Side-chain replacements in a minibinder against a DUF4625 protein

The target was a bacterial DUF4625 domain-containing protein.

Target sequence: MIRVANKAVFSLLALLSLAACSGENEEEKDMEKPVITDAGITANPIDCQVYRRGDVIPFQYVFQDNKALGSYNIEIHNNFDHHTHGTSATDCPLDAKKAPVKAWVYNQDFSIPAGTKTFTGRQDIRIPADIDAGDYHFMIRLTDATGWQELKAMSIKIVE

Starting binder sequence: MKVIKTKDVTYYEQDDNHLLHLVPEDKEIDMGISIFKDEETGLYKVYLDYGEEGFKTLILTKEEAKELAKEVLENPKIFEELKKIVKQ

Modelled complex:
Amino acid sequence: MIRVANKAVFSLLALLSLAACSGENEEEKDMEKPVITDAGITANPIDCQVYRRGDVIPFQYVFQDNKALGSYNIEIHNNFDHHTHGTSATDCPLDAKKAPVKAWVYNQDFSIPAGTKTFTGRQDIRIPADIDAGDYHFMIRLTDATGWQELKAMSIKIVE
Amino acid sequence: MKVIKTKDVTYYEQDDNHLLHLVPEDKEIDMGISIFKDEETGLYKVYLDYGEEGFKTLILTKEEAKELAKEVLENPKIFEELKKIVKQ
Repeated sequence: MIRVANKAVFSLLALLSLAACSGENEEEKDMEKPVITDAGITANPIDCQVYRRGDVIPFQYVFQDNKALGSYNIEIHNNFDHHTHGTSATDCPLDAKKAPVKAWVYNQDFSIPAGTKTFTGRQDIRIPADIDAGDYHFMIRLTDATGWQELKAMSIKIVE
Repeated sequence: MKVIKTKDVTYYEQDDNHLLHLVPEDKEIDMGISIFKDEETGLYKVYLDYGEEGFKTLILTKEEAKELAKEVLENPKIFEELKKIVKQ
């Protein structure tokens, strides 16, 4: 057993426990968790949404929290290898697996005004015209003002 | 984009945003790790994505983020320990 690997794992776990688990250990029906919903709007993307290279994704979703929202993050990355993030998984038909040549990666954080309990996040996200077409994951990460978090993951397809 | 594939982990590197995306090759491990640099702070934002429990976010130094990526690539069992942290 390599001493360096054991030390790094121990140090990493101690650090992650302090940083990652600062919140409560309660589960289910926690009104402190924020909510990602489509109440009163037409959400975009929806599961299995199809776009073309060069399109603008007219992102919009409604975020809600009983106390206060904090921020949200949007991440888009390829799923040419058909991996999962656990909660995403829809029955969208996927193209055959392939190796990326110039896969698109997008990751942006967005602030929500302090004290906001309901917020409609809208973003125009341009899909570059010169990236690999194929299957992608679209990830929405929502964080409230106290650090509680919610994830929504979707499958989208970008075509030629 | 630089892609490094090991037996247990696929590692993606995006030069423009320094995005690192670590995905286990074992589909029974239902977790992903995304690491990107915040150019304004010089710190690294790390997302630990896990199934029905959602995700956890860490803010790491450059050295800590590099160590996490190295440990994931060299010791894929660390996904099981990271899963415990997410489920707390």

Nothing was measured in the lab: every structure and every effect was a computational prediction.

The first design changed the binder's leucine 19 to phenylalanine, on strand 3, and was predicted to bind more tightly than the start. The starting binder had no reliable placement on the target, whereas this one settled with Phe19 against the target's Val105. The broader ring probably gave that valine a better hydrophobic partner. This became the working design.

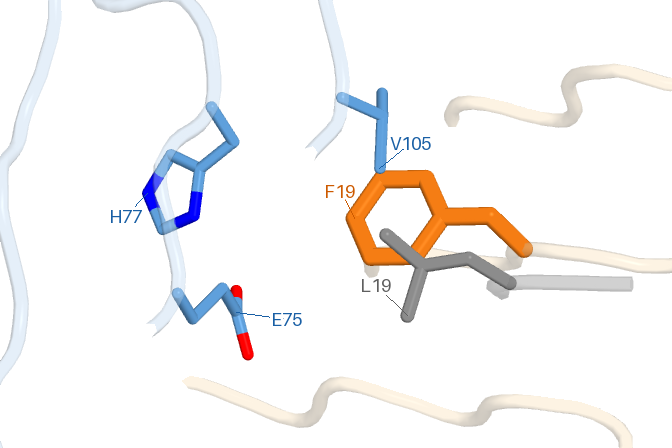
Leucine 19 (gray) to phenylalanine (orange), with the target's Glu75, His77 and Val105 in blue. These views use one predicted model apiece and draw its polar contacts as dashes; a bond that most other predictions lack is treated as absent in the text.

Changing valine 72 to leucine, in helix 1, was predicted to be neutral for binding. Neither side chain made lasting contact with the target, so the extra carbon had little to offer. The binder's Tyr12 left the target's Pro100 at no apparent cost, and the working design kept valine.

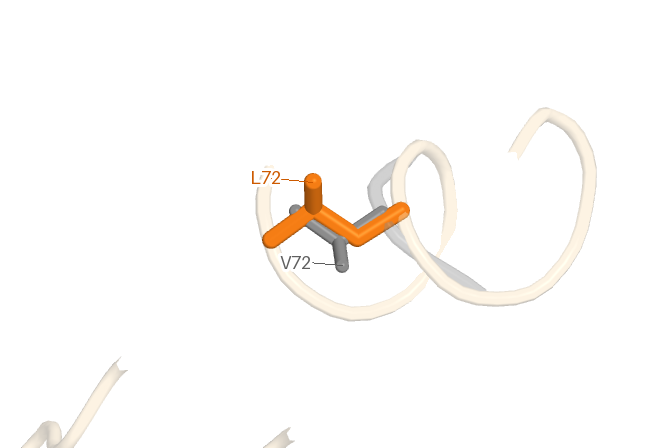
Valine 72 to leucine, with no target residue near enough to show.

With leucine 58 changed to isoleucine, on strand 6, modelled binding was about the same as for the working design. Leucine had rested on the target's Leu16, and isoleucine reached its Leu12 as well. Either isomer seemed to suit this greasy helix, and leucine stayed.

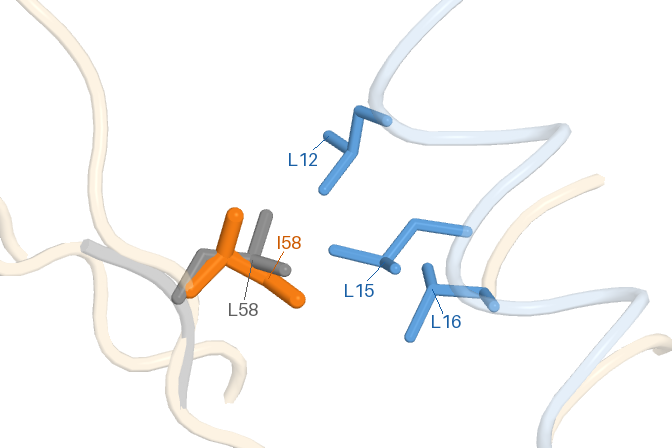
Leucine 58 to isoleucine, beside the target's Leu12, Leu15 and Leu16.

Two replacements together, tyrosine 47 to glutamine on strand 5 and glycine 51 to histidine in the following loop, weakened predicted binding. Tyr47 had hydrogen-bonded to the target's Asn73 and Asp109 and lain against Asn73 and Arg141, while Gly51 only grazed the target. The new binder could not be placed reliably and was dropped. Losing the tyrosine was a plausible cause, but the histidine could not be excluded.

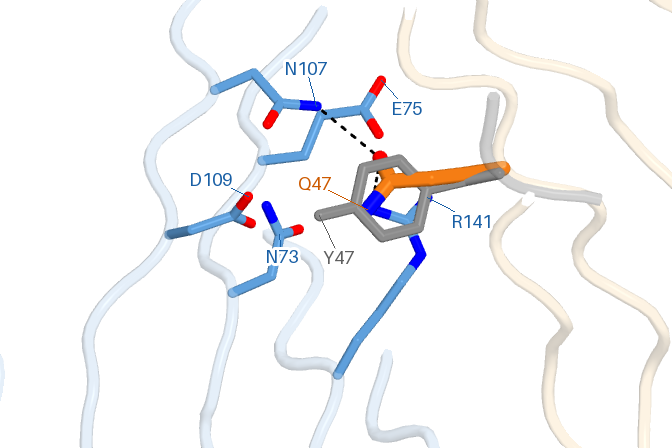
Tyrosine 47 to glutamine, near the target's Asn73, Asp109 and Arg141.

Changing phenylalanine 55 to histidine, in the same loop, gave a binder predicted to be on par with the working design. Phenylalanine had touched the target's Arg141, Leu142, Gln149 and Glu150. The binder shifted, setting histidine against the target's Glu150 and Leu151, and its own Thr57 gained a hydrogen bond to the target's Gln149. The exchange apparently came out even, and Phe55 remained.

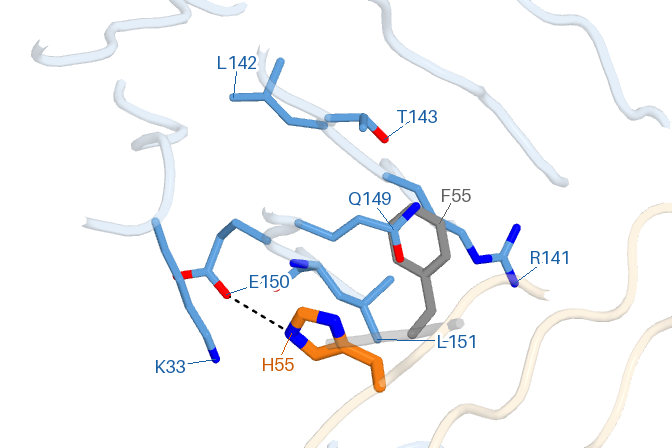
Phenylalanine 55 to histidine, among the target's Arg141, Gln149, Glu150 and Leu151.

Pairing glycine 51 to phenylalanine, in the loop, with glutamate 80 to lysine, in helix 2, helped predicted binding. Where glycine had hardly reached, the ring lay against the target's His85, Gly86, Met139, Leu151 and Ala153. The binder's Tyr12 also gained a hydrogen bond to the target's His83. Position 80 had no stable contact before or after, so covering that largely nonpolar patch was the likelier explanation, though neither replacement was tested alone. Both entered the working design.

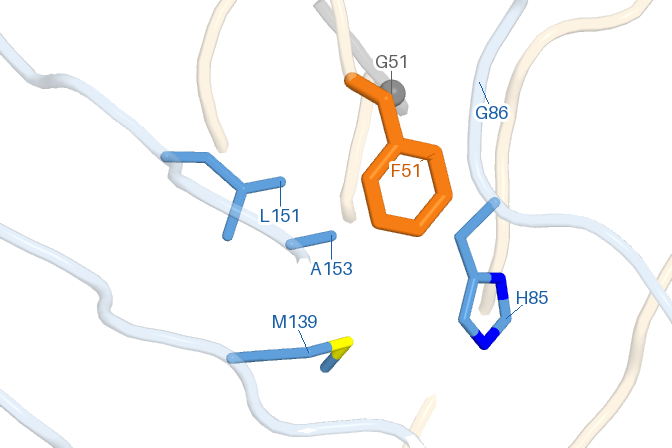
Glycine 51 to phenylalanine, with the target's His85, Gly86, Met139, Leu151 and Ala153.

With phenylalanine 36 changed to serine, on strand 4, computed binding was far weaker than for the working design. The ring had spanned the target's Glu75, Val105 and Asn107, but serine reached only Asn107. A small polar group presumably left this part of the target's sheet poorly covered. Phe36 was retained.

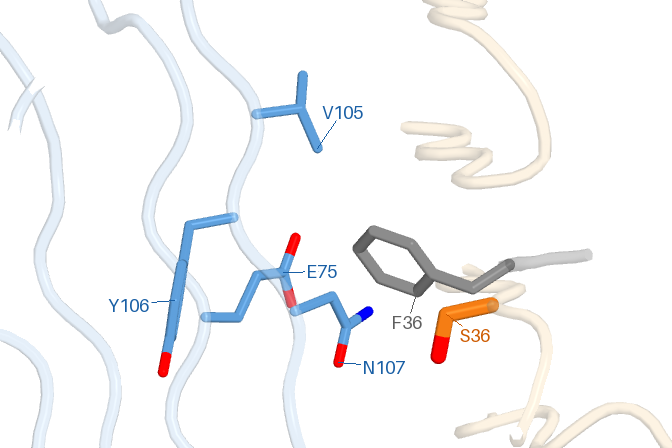
Phenylalanine 36 to serine, facing the target's Glu75, Val105 and Asn107.

Changing phenylalanine 19 to methionine greatly weakened predicted binding and was not kept. Both side chains touched the target's His77 and Val105, so the partners alone did not explain the drop. A flat, rigid ring may have seated the binder better than a flexible chain: hydrogen bonds from the binder's Tyr12 and Glu52 to the target's His83 and Thr87, respectively, disappeared.

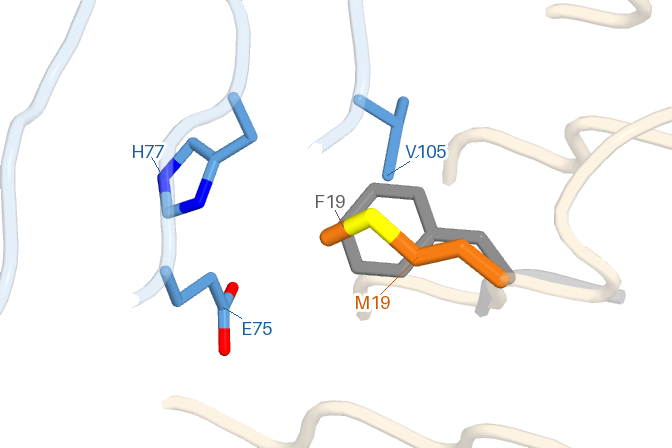
Phenylalanine 19 to methionine, beside the target's Glu75, His77 and Val105.

The design changing lysine 5 to asparagine, on strand 1, was expected to bind more loosely than the working design. Lysine had formed a salt bridge with the target's Asp81, whereas the shorter, uncharged asparagine found no regular partner. That lost charge pair probably accounted for the decline, and lysine stayed.

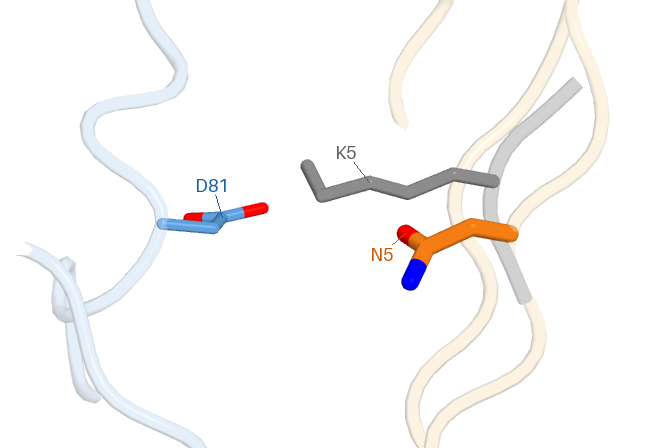
Lysine 5 to asparagine, with the target's Asp81.

On the same strand, changing valine 3 to glutamine hindered modelled binding. Valine had sat against the target's Pro100, while glutamine only brushed that proline and Asp81. A compact hydrophobic group seemed the better match for the proline ring, so Val3 remained.

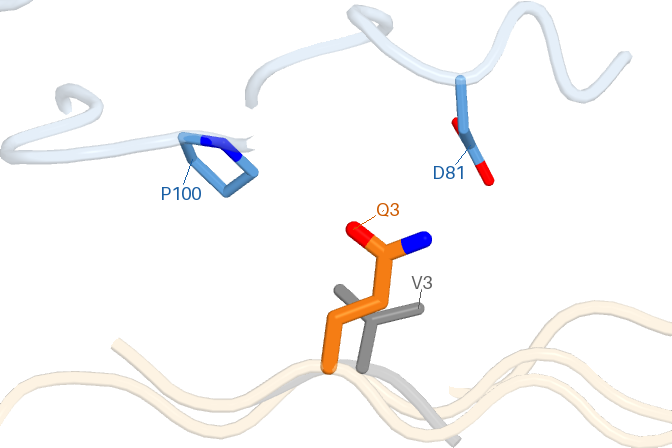
Valine 3 to glutamine, near the target's Asp81 and Pro100.

With the loop's glutamate 52 changed to threonine, predicted binding was much the same as for the working design. A hydrogen bond to the target's Thr87 gave way to a glancing contact with its Lys33, suggesting that the bond was worth little. The replacement was not carried forward.

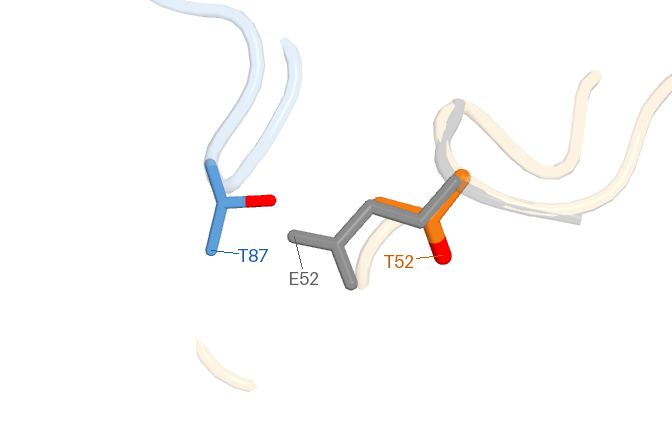
Glutamate 52 to threonine, with the target's Thr87.

Changing glycine 54 to serine, also in the loop, greatly strengthened predicted binding. Glycine had only skimmed the target, but serine pressed against the target's Lys33 and Trp148 and hydrogen-bonded to the backbone of its Gln149. The binder shifted, giving up some contacts while its His21 and Ser34 gained hydrogen bonds to the target's Glu75 and Arg141, respectively. Serine may have both stiffened and anchored the loop. This became the working design.

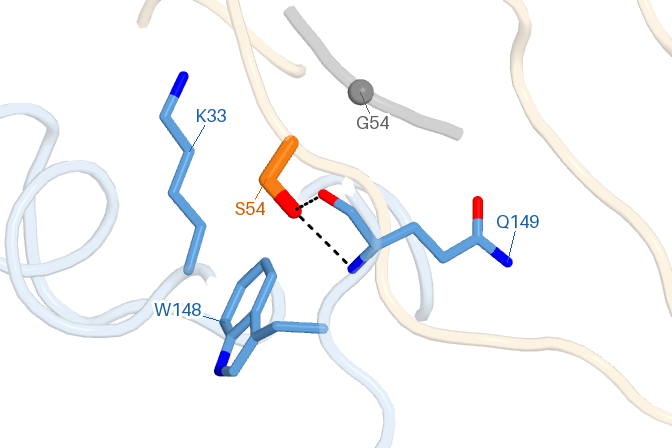
Glycine 54 to serine, beside the target's Lys33, Trp148 and Gln149.

Combining phenylalanine 36 to tyrosine with leucine 58 to methionine badly hindered computed binding. The contacts did not explain it: Tyr36 kept the ring's neighbors and added hydrogen bonds to the target's Glu75 and Arg141, while Met58, like leucine, touched the target's Leu15 and Leu16. Burying a hydroxyl or ordering a flexible methionine might have been costly, but the effects could not be separated. Neither was kept.

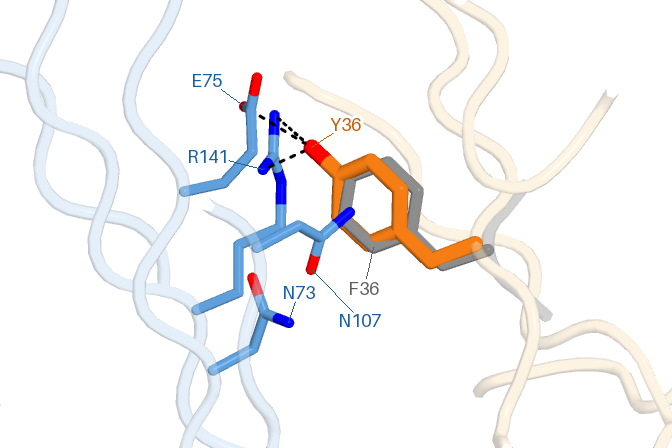
Phenylalanine 36 to tyrosine, among the target's Asn73, Glu75, Asn107 and Arg141.

With isoleucine 85 changed to tyrosine and lysine 87 to glutamine, both in helix 2, expected binding about matched the working design. Ile85 had lain on the target's Ser17, Ala20 and Cys21, and tyrosine met its Leu16 instead. Position 87 traded a faint touch on the target's Glu26 for one on Lys29. This end of the helix seemed tolerant, and the working design stood.

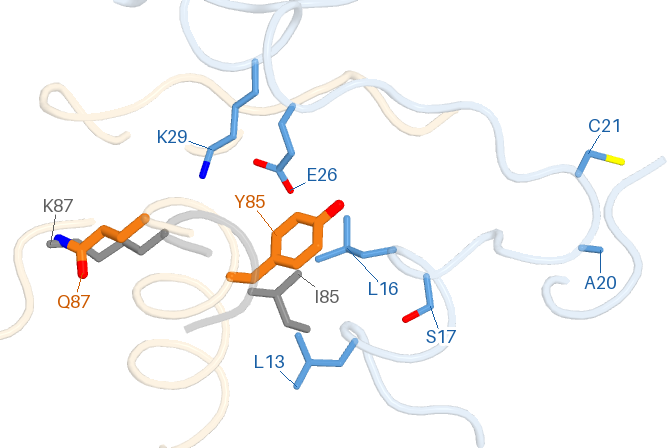
Isoleucine 85 to tyrosine and lysine 87 to glutamine, near the target's Leu16, Ala20, Glu26 and Lys29.

Changing lysine 45 to glutamine, on strand 5, sharply weakened predicted binding. Lysine had hydrogen-bonded to the target's Ser71 and Thr143 and leaned on that threonine. With glutamine, no dependable arrangement emerged. Lysine's reach, and perhaps its charge near the target's Asp109, appeared important, and it stayed.

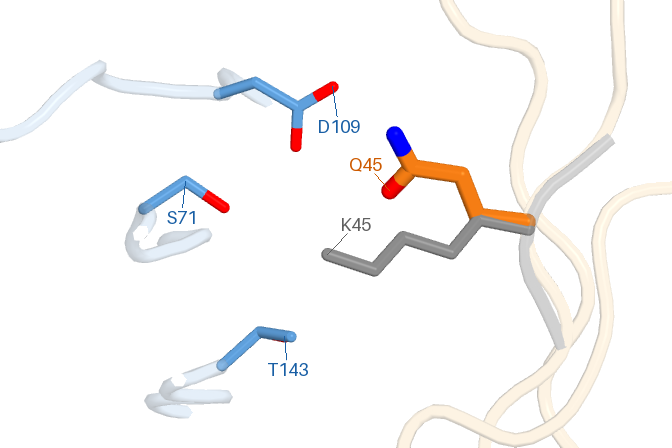
Lysine 45 to glutamine, overlaid on the earlier design's pose, with the target's Ser71, Asp109 and Thr143.

A design changing glutamine 14 to valine, on strand 2, and tyrosine 47 to asparagine was predicted to bind far more loosely than the working design. Gln14 had rested on the target's Val105 and Tyr47 on its Arg141. The new binder had no convincing placement and was set aside. Suspicion again fell on losing the tyrosine ring, although that position was never changed alone.

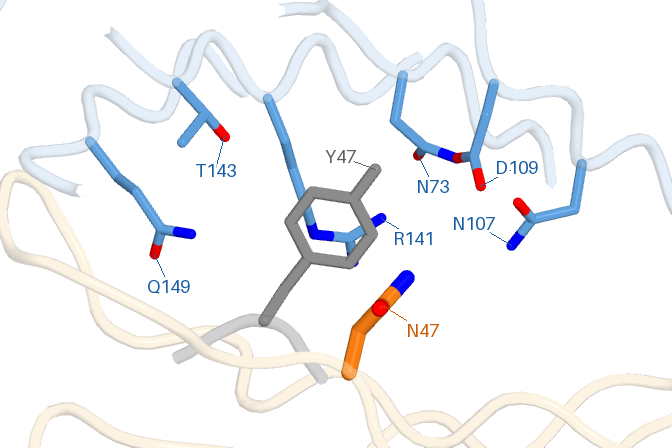
Tyrosine 47 to asparagine, near the target's Asn73, Asp109 and Arg141.

Changing histidine 21 to phenylalanine, on strand 3, together with phenylalanine 51 to lysine severely hindered modelled binding. His21 had hydrogen-bonded to the target's Glu75, which a phenyl ring could not do. Phe51 had covered the target's Gly86, Leu151 and Ala153, whereas lysine scarcely reached Leu151. The binder shifted, and its Phe55 lost a backbone hydrogen bond with the target's Gln149. Either replacement could have been responsible, and neither was kept.

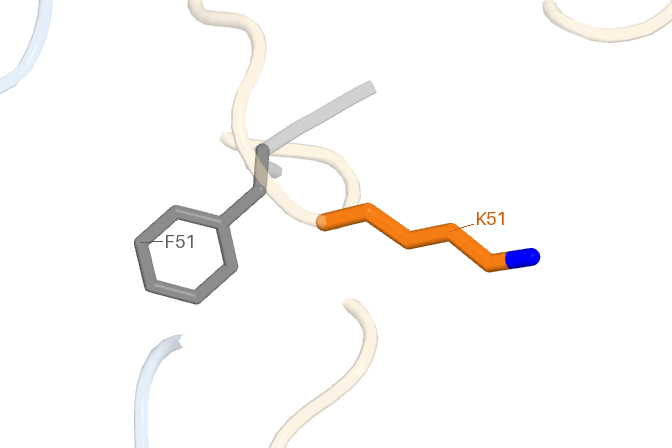
Phenylalanine 51 to lysine, with the old binder overlaid on the new pose and no target residue near enough to show.

The best design carried leucine 19 to phenylalanine, glycine 51 to phenylalanine, glycine 54 to serine and glutamate 80 to lysine. It had a confidently modelled interface and was predicted to bind far better than the start.

Final binder sequence: MKVIKTKDVTYYEQDDNHFLHLVPEDKEIDMGISIFKDEETGLYKVYLDYFEESFKTLILTKEEAKELAKEVLENPKIFKELKKIVKQ

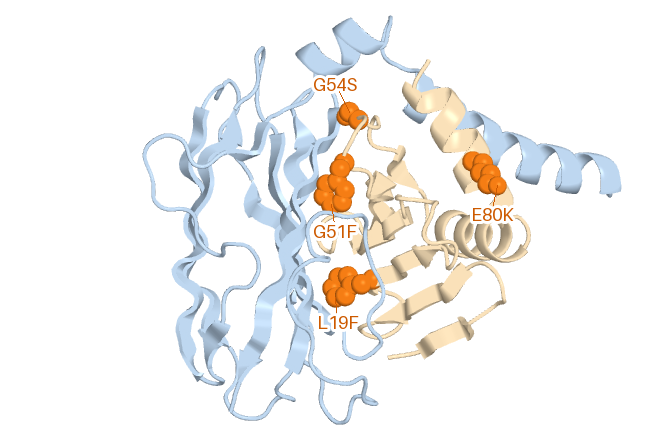
The final complex, with the target pale blue, the binder pale orange and the changed side chains as orange spheres.

Overall, the predictions favored aromatic rings against the target's sheet, most clearly the binder's Phe19 on the target's Val105 and Asn107, and Phe36 across the target's Asn73, Glu75, Asn107 and Arg141. Paired replacements also pointed to Tyr47 on the target's Arg141, Phe51 on its Leu151 and Ala153, and His21 as a hydrogen-bond partner for its Glu75. Around these, the predictions favored a small hydroxyl side chain at binder position 54 for the target's Gln149 backbone, lysine at 45 for its Ser71 and Thr143, and hydrophobic residues such as Leu58 against its Leu15 and Leu16. The binder's Val3 and Lys5 were preferred too, though tested only before the binder shifted.

The predictions argued against leucine or methionine at binder position 19, serine at 36, glutamine at 45 and glycine at 54, and less directly against smaller polar residues at 47 or lysine at 51. Extra contacts alone did not guarantee better predicted binding.